Design review: a minibinder against a Methylococcales hydrogenase expression/formation protein

Target, possibly a single domain of the protein: MTSPLLEQLQTRHGYPLLDTDSYDHFVYGNETVVLFFCNDPVQFPESNDVAVILPELSKAFSGRLQAAVIAKPIERELQARFRFTGWPSLVFLRNGEYLGVITGIRNWYEYIQETAEILAAAPRQPPGFDLDKVCGGAH

Starting binder, 93 residues: EEEEEEEKEEALEELEKYRDIAEKIGENLKEYVDRGMEIVKDAKDLNVVKRVYILVNTVLHSLLSALKGGEIDKEAVDERAKEHLEDLELVYF

In silico complex, binder last:
Amino acid sequence: MTSPLLEQLQTRHGYPLLDTDSYDHFVYGNETVVLFFCNDPVQFPESNDVAVILPELSKAFSGRLQAAVIAKPIERELQARFRFTGWPSLVFLRNGEYLGVITGIRNWYEYIQETAEILAAAPRQPPGFDLDKVCGGAH
Amino acid sequence: EEEEEEEKEEALEELEKYRDIAEKIGENLKEYVDRGMEIVKDAKDLNVVKRVYILVNTVLHSLLSALKGGEIDKEAVDERAKEHLEDLELVYF
């Protein structure tokens, strides 16, 4: 499901809609990206709010973030990879590696603070990833 | 019921402060805040009140930050406010 405001991200703001064929090119072709996971805006009406806010947030970090929307066919696979549990979500990557996520909506200064903290972080594992099982299973 | 009415009154009180700020900047920004207040007053669901308050807060402060930073002038703020007013209609109507 989509909405006029979600469509405007592509038509007004030029954000690409990433699918299987375009995801890697975007996330590895741009140093730092923010990926918008909107689900169904009828069920999750905050997705419309984030669609309005994301362009303003992107402008505030101009030159440091490239924004894109995640297409429905890969949305569930990427949710599983990044292990976020709520909608809408903004997932931040550096050189394809996970930095952090903002789920839901925020006041402006919270967006600024949280985004700045995420962008300052070293790449890390998404929540709930069990590094000990992966590393310990290096048998 | 009493907690919902209190939350709505608190949101409206803050939005009035935003309206006073917006009035000094431009007519479209003032109208944007006024429209948000109308939605809050008419809301039957506290989730709508919270969402509209947060949205108006975020839009207003993002534009104010750009204005204070010298990135845009008052005319550009008001032009973007007109777009946000149109978007508000799409989200909540």

The site on the target was mostly helical. It included Leu5, Gln8 and Arg12 near the N-terminus, a stretch from Pro45 to Lys59, and a loop from Ile105 to Asn107 leading into Trp108, Tyr109 and Tyr111. The binder met it with its third and fourth helices. All structures and outcomes here were computed, and none was measured in the laboratory. Each mutant was built on and compared with the incumbent, the best design up to that point.

Mutant 1. Leucine in place of Arg51, phenylalanine in place of Leu55 and arginine in place of Thr58 made the predicted interaction far weaker. No reliable bound arrangement emerged. In the starting binder, these third-helix residues had supplied a salt bridge to target Asp49, nonpolar contact with target Val52 and Ile53, and contact with target Trp108 and Tyr111, respectively. Removing a charge pair while crowding the interface was a plausible cause, but the three effects could not be separated.

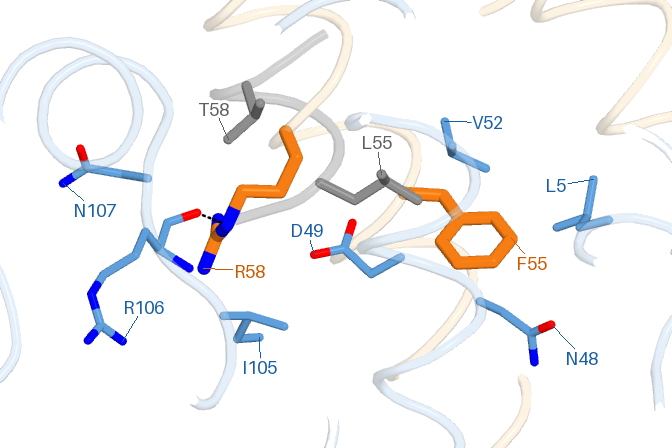
Arginine at 58 and phenylalanine at 55 are shown with target Asp49, Val52 and Ile105 to Asn107, with old side chains gray, new ones orange and target residues blue. The close-ups each come from a single predicted structure, whose polar contacts are dashed; the discussion ignores those that don't recur across predictions.

Mutant 2. Introduced into the incumbent, arginine in place of Ser62 produced no net change in predicted binding. It kept the serine's contacts with target Glu56 and Trp108, reached target Ala60 and formed a salt bridge with Glu56. Further along the third helix, however, binder Asn57 lost its hold on target Asn107 and the Trp108 backbone, which may have offset the new pairing.

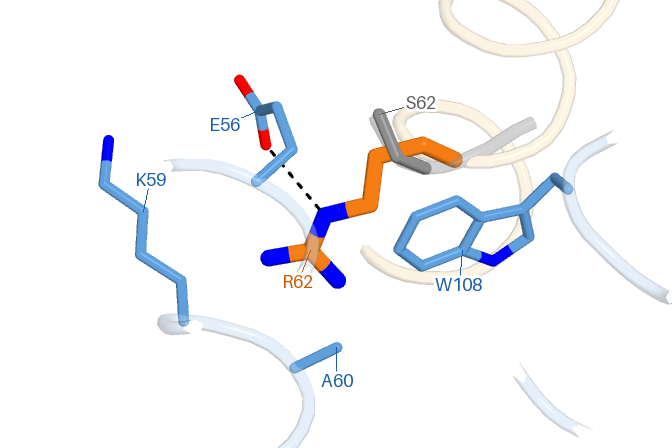
Arginine in place of Ser62 is shown with target Glu56, Lys59, Ala60 and Trp108.

Mutant 3. Lysine in place of Ser62, tyrosine in place of Arg80 and threonine in place of Glu83 presumably made the binder far inferior to the incumbent, as the model could not place it with confidence. On the fourth helix, Arg80 had formed a salt bridge with target Glu56, while Glu83 had only grazed target Arg12. Since position 62 had just tolerated a long cation, losing Arg80 was a reasonable but unproven suspect.

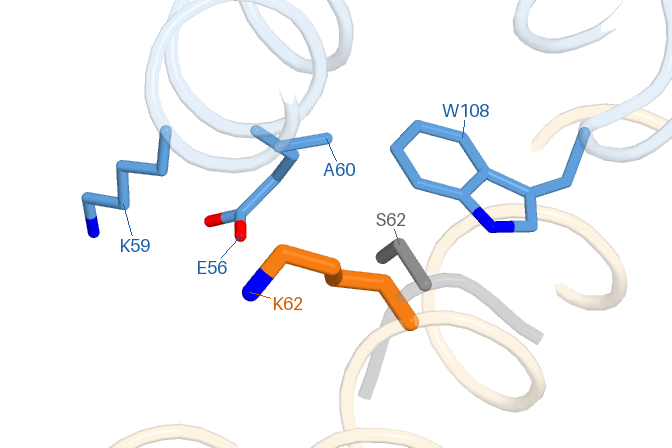
Lysine in place of Ser62 is shown with target Glu56, Lys59, Ala60 and Trp108.

Mutant 4. The predicted binding outcome for aspartate in place of Ser65 was a gain, and this mutant became the incumbent. The third-helix serine had scarcely reached target Trp108 and Tyr109, whereas aspartate hydrogen-bonded to both and lay against the tyrosine. A carboxylate is a good acceptor and apparently suited the donors there. Binder Lys50 also gained contact with target Ile105, and Arg51 and Leu55 with target Asp49, although Thr58 lost its hydrogen bonds to the target backbone.

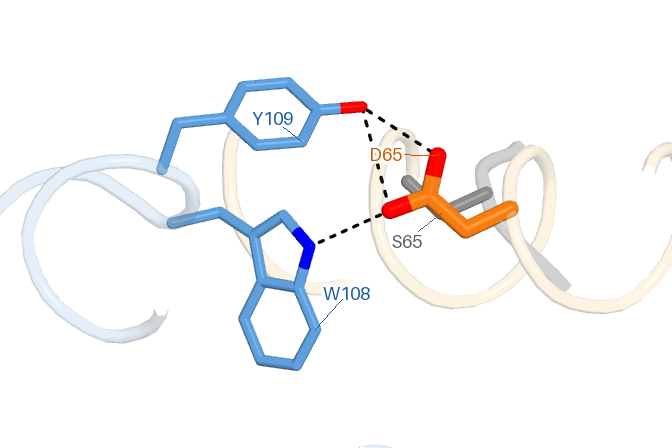
Aspartate in place of Ser65 is shown with target Trp108 and Tyr109.

Mutant 5. Carrying valine in place of Thr58, leucine in place of Asp87 and methionine in place of Val91, the binder was improved in predicted binding and became the incumbent. Valine replaced a hydroxyl that no longer bonded to the target with a methyl group, staying against target Ile53 and Trp108 and adding Tyr111. On the fourth helix, Leu87 gave up a hydrogen bond to target Gln8 and a salt bridge to Arg12 but reached Val52. Met91 kept the contacts with target Leu5 and Asn48. Better nonpolar burial was a likely explanation, though no single change could be credited.

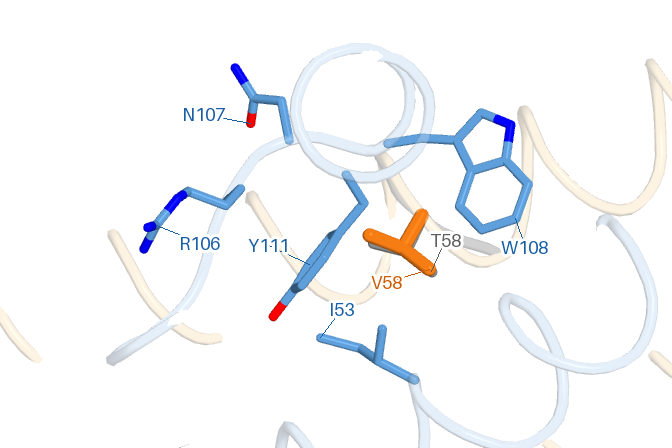
Valine in place of Thr58 is shown with target Ile53, Arg106, Asn107, Trp108 and Tyr111.

Mutant 6. Arginine in place of Lys50, isoleucine in place of Leu55 and glutamate in place of Leu87 made the predicted interaction neither stronger nor weaker. Arg50 lost the lysine's contacts with target Glu46 and Ile105, while Ile55 touched the same residues as leucine had. Glu87 stayed against target Leu5 and Val52 and restored the polar bonds to Gln8 and Arg12, so gains and losses may have cancelled.

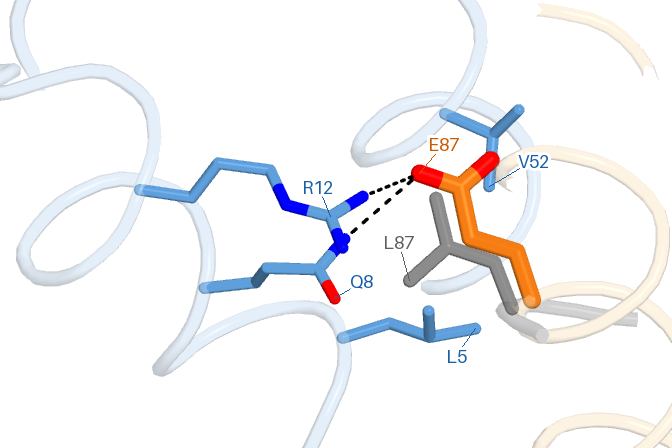
Glutamate in place of Leu87 is shown with target Leu5, Gln8, Arg12 and Val52.

Mutant 7. Aspartate in place of Arg51, asparagine in place of His61 and aspartate in place of Glu86 produced a large loss in predicted binding. The binder sat differently, with Asp51 now meeting target Gln8 and Arg12. Asn61 lost the histidine's contact with target Trp108 and Tyr109, and Asp86 lacked the glutamate's salt bridge to Arg12. Reversing the charge that had faced target Glu46 and Asp49 may have displaced the binder, though that change was not tested alone.

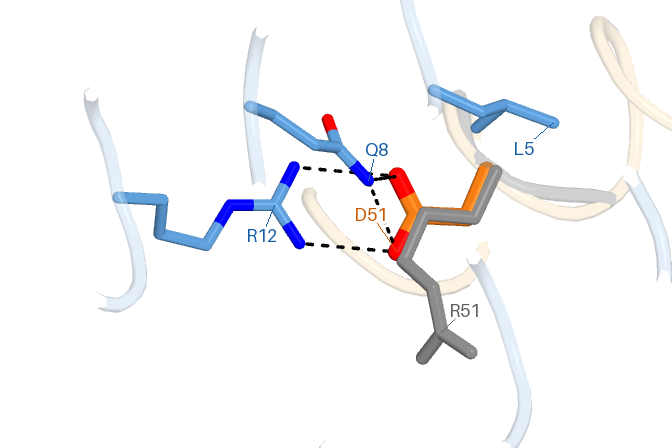
Aspartate in place of Arg51 is shown with target Leu5, Gln8 and Arg12, with the old binder laid onto the new pose.

Mutant 8. Phenylalanine in place of Val58, aspartate in place of His84 and isoleucine in place of Leu87 presumably left the binder far inferior to the incumbent. The ring reached further, to target Glu56 and Leu57, but binder Leu55 lost target Asp49 and Ile53, suggesting that the third helix had been wedged aside. Asp84 dropped the histidine's hydrogen bond to target Glu56, which a like charge would tend to repel, and Ile87 no longer touched target Gln8. Crowding and charge could both have contributed.

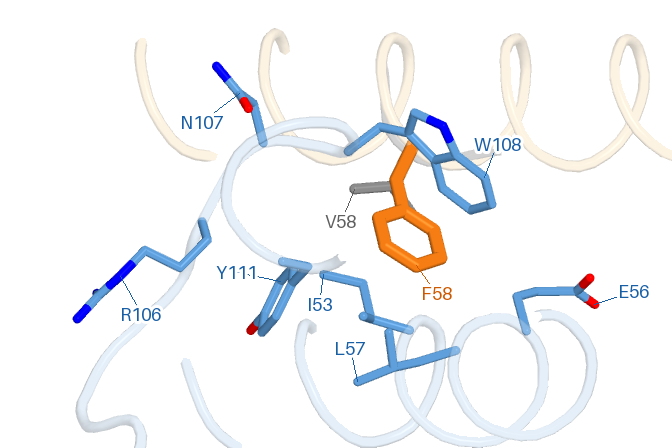
Phenylalanine in place of Val58 is shown with target Ile53, Glu56, Leu57, Trp108 and Tyr111.

Mutant 9. The computed binding outcome for threonine in place of Ile54 was a wash. This third-helix position faced the target's loop, where threonine kept Ile105 and lost Arg106, while binder Val58 picked up Asn107. A smaller, more polar side chain seemed sufficient here.

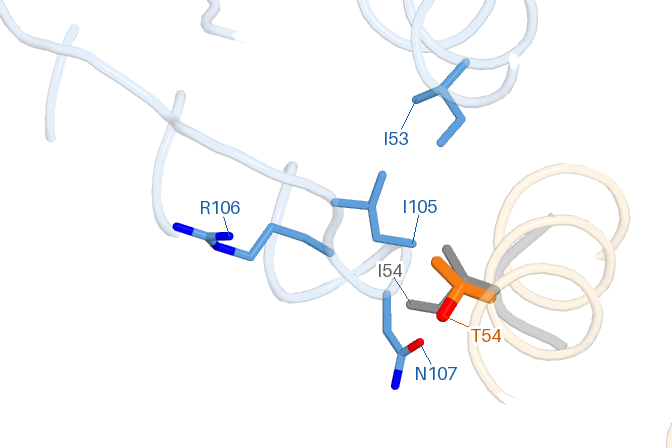
Threonine in place of Ile54 is shown with target Ile53 and Ile105 to Asn107.

Mutant 10. Carrying leucine in place of His61, the binder was essentially unchanged in predicted binding. Leucine rested against target Trp108 and Tyr109 as histidine had, suggesting that covering these aromatic residues did not require a ring or a polar group.

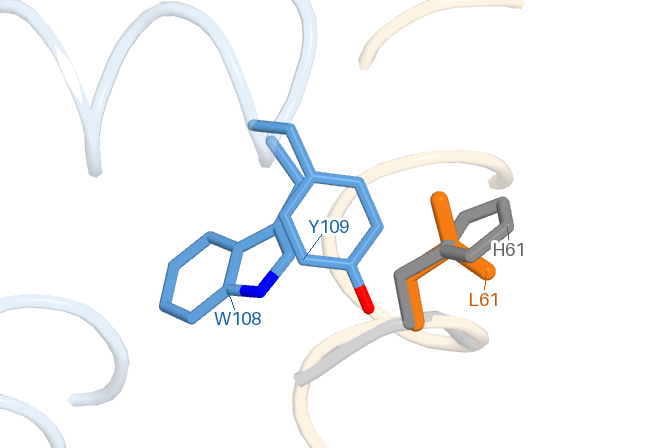
Leucine in place of His61 is shown with target Trp108 and Tyr109.

Mutant 11. Relative to the incumbent, phenylalanine in place of Leu55 made the predicted interaction far weaker. Leucine had nestled among target Asp49, Val52 and Ile53, but the ring kept only Val52. The space was probably too tight for a rigid aromatic group, since isoleucine had preserved those contacts in mutant 6. The same change may have contributed to the loss in mutant 1.

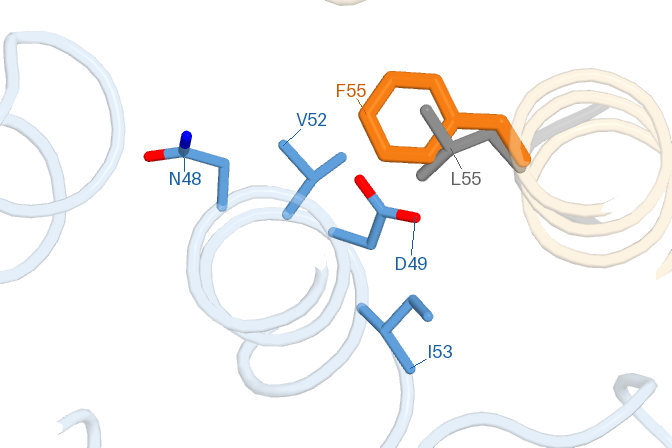
Phenylalanine in place of Leu55 is shown with target Asn48, Asp49, Val52 and Ile53.

Mutant 12. Leucine in place of Glu31 produced no net change in modelled binding. The position lay on the binder's second helix, and neither side chain made lasting contact with the target.

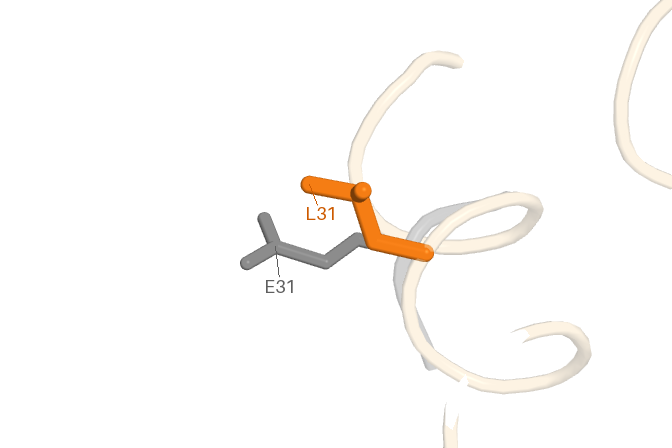
Leucine in place of Glu31 is shown, with no target residue near enough to draw.

Mutant 13. In terms of binding, isoleucine in place of Val58 presumably left the binder on par with the incumbent. It retained target Ile53, Trp108 and Tyr111 and added Asn107. There appeared to be room for one more carbon, but no benefit from supplying it.

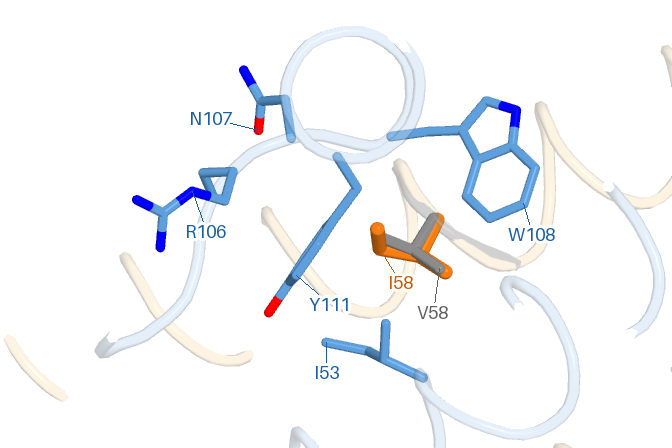
Isoleucine in place of Val58 is shown with target Ile53, Arg106, Asn107, Trp108 and Tyr111.

Mutant 14. For leucine in place of both Lys50 and Ile54, with methionine in place of Leu87, the predicted outcome was a wash. Leu50 lost touch with the target, including the salt bridge to Glu46. Leu54 extended along the target loop to Asn107, and Met87 kept target Leu5 and Val52 but not Gln8. As in mutant 6, the Lys50 salt bridge looked dispensable, unless its partner changes had compensated.

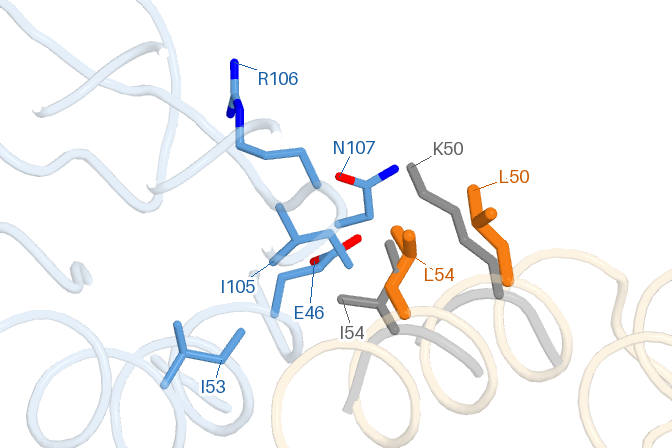
Leucines in place of Ile54 and Lys50 are shown with target Glu46, Ile53 and Ile105 to Asn107.

Mutant 15. Carrying lysine in place of Glu7, valine in place of Ile39 and arginine in place of Ser62, the binder was unchanged in predicted binding. The first two changes, on the first and second helices, made no sustained target contact. Arg62 again paired with target Glu56, this time with no contacts lost elsewhere. Binder Arg80 and His84 already engaged that glutamate, and target Lys59 was close to the new charge, which may explain why the bridge added little.

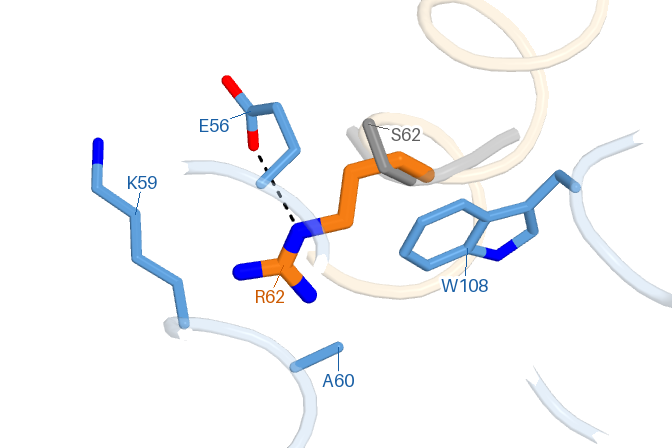
Arginine in place of Ser62 is shown with target Glu56, Lys59, Ala60 and Trp108.

Mutant 16. Phenylalanine in place of Arg51, leucine in place of His61 and methionine in place of Asp65 made the predicted interaction far weaker. Phe51 still touched target Pro45, Glu46 and Ile105, but lost the salt bridge to Asp49 and the hydrogen bond to the Pro45 backbone. Met65 traded hydrogen bonds to target Trp108 and Tyr109 for nonpolar contact with Ala60, Trp108 and Ile112. Leu61 kept its contacts and had been neutral alone, so the lost polar bonds at 51, 65 or both were the likelier cause.

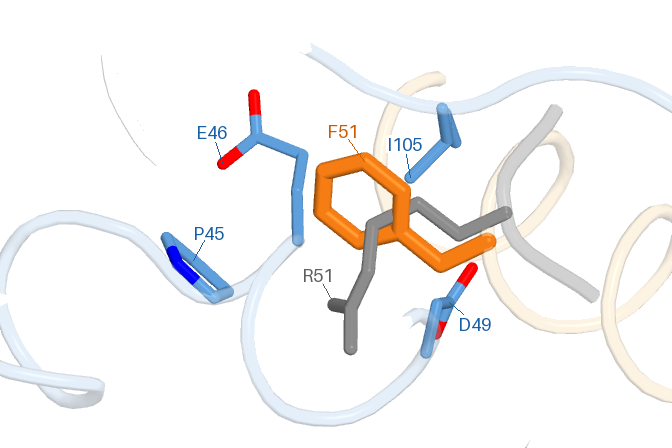
Phenylalanine in place of Arg51 is shown with target Pro45, Glu46, Asp49 and Ile105.

Mutant 17. Lysine in place of Asn47, aspartate in place of Leu87 and isoleucine in place of Glu89 produced no net change in predicted binding. Binder positions 47 and 89 stayed clear of the target. Asp87, the original residue, gave up target Val52 and recovered its bonds to Gln8 and Arg12. This suggested that the gain in mutant 5 owed more to Val58 or Met91 than to Leu87.

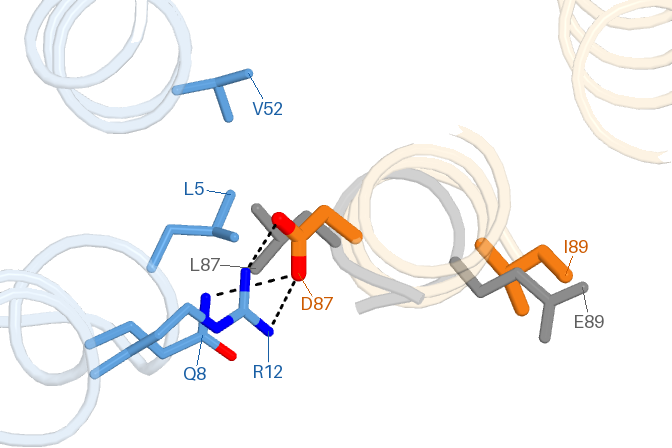
Aspartate in place of Leu87 and isoleucine in place of Glu89 are shown with target Leu5, Gln8, Arg12 and Val52.

The best design was mutant 5, which carried Val58, Leu87 and Met91 along with Asp65 from mutant 4. It was predicted to bind far better than the starting design, and its interface was modelled with confidence.

Final binder: EEEEEEEKEEALEELEKYRDIAEKIGENLKEYVDRGMEIVKDAKDLNVVKRVYILVNVVLHSLLDALKGGEIDKEAVDERAKEHLELLELMYF

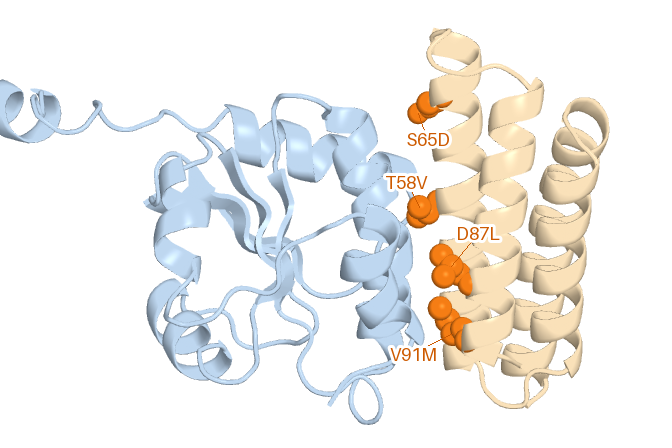
The final complex is shown with the target pale blue, the binder pale orange and the side chains that differ from the start as orange spheres.

Overall, the predictions favored a compact aliphatic core flanked by well-placed polar groups. The core wanted leucine or isoleucine at binder position 55, against target Val52 and Ile53, and valine or isoleucine at 58, against target Ile53, Trp108 and Tyr111. Aspartate at 65, hydrogen-bonded to target Trp108 and Tyr109, was the only change shown to help by itself. Arg51, facing target Asp49, and Arg80 and His84, facing target Glu56, looked worth keeping, although they were only ever replaced alongside other changes. Met91, against target Leu5 and Asn48, came with an improved combination.

The predictions left more freedom at binder position 54 (isoleucine, leucine or threonine), 61 (histidine or leucine), 62 (serine or arginine) and 87, which could be either nonpolar against target Val52 or acidic toward target Arg12. They argued most directly against phenylalanine at 55 and, on evidence from combined changes, against bulky residues at 58, acids at 51 or 84, and nonpolar replacements for Arg51 or Asp65.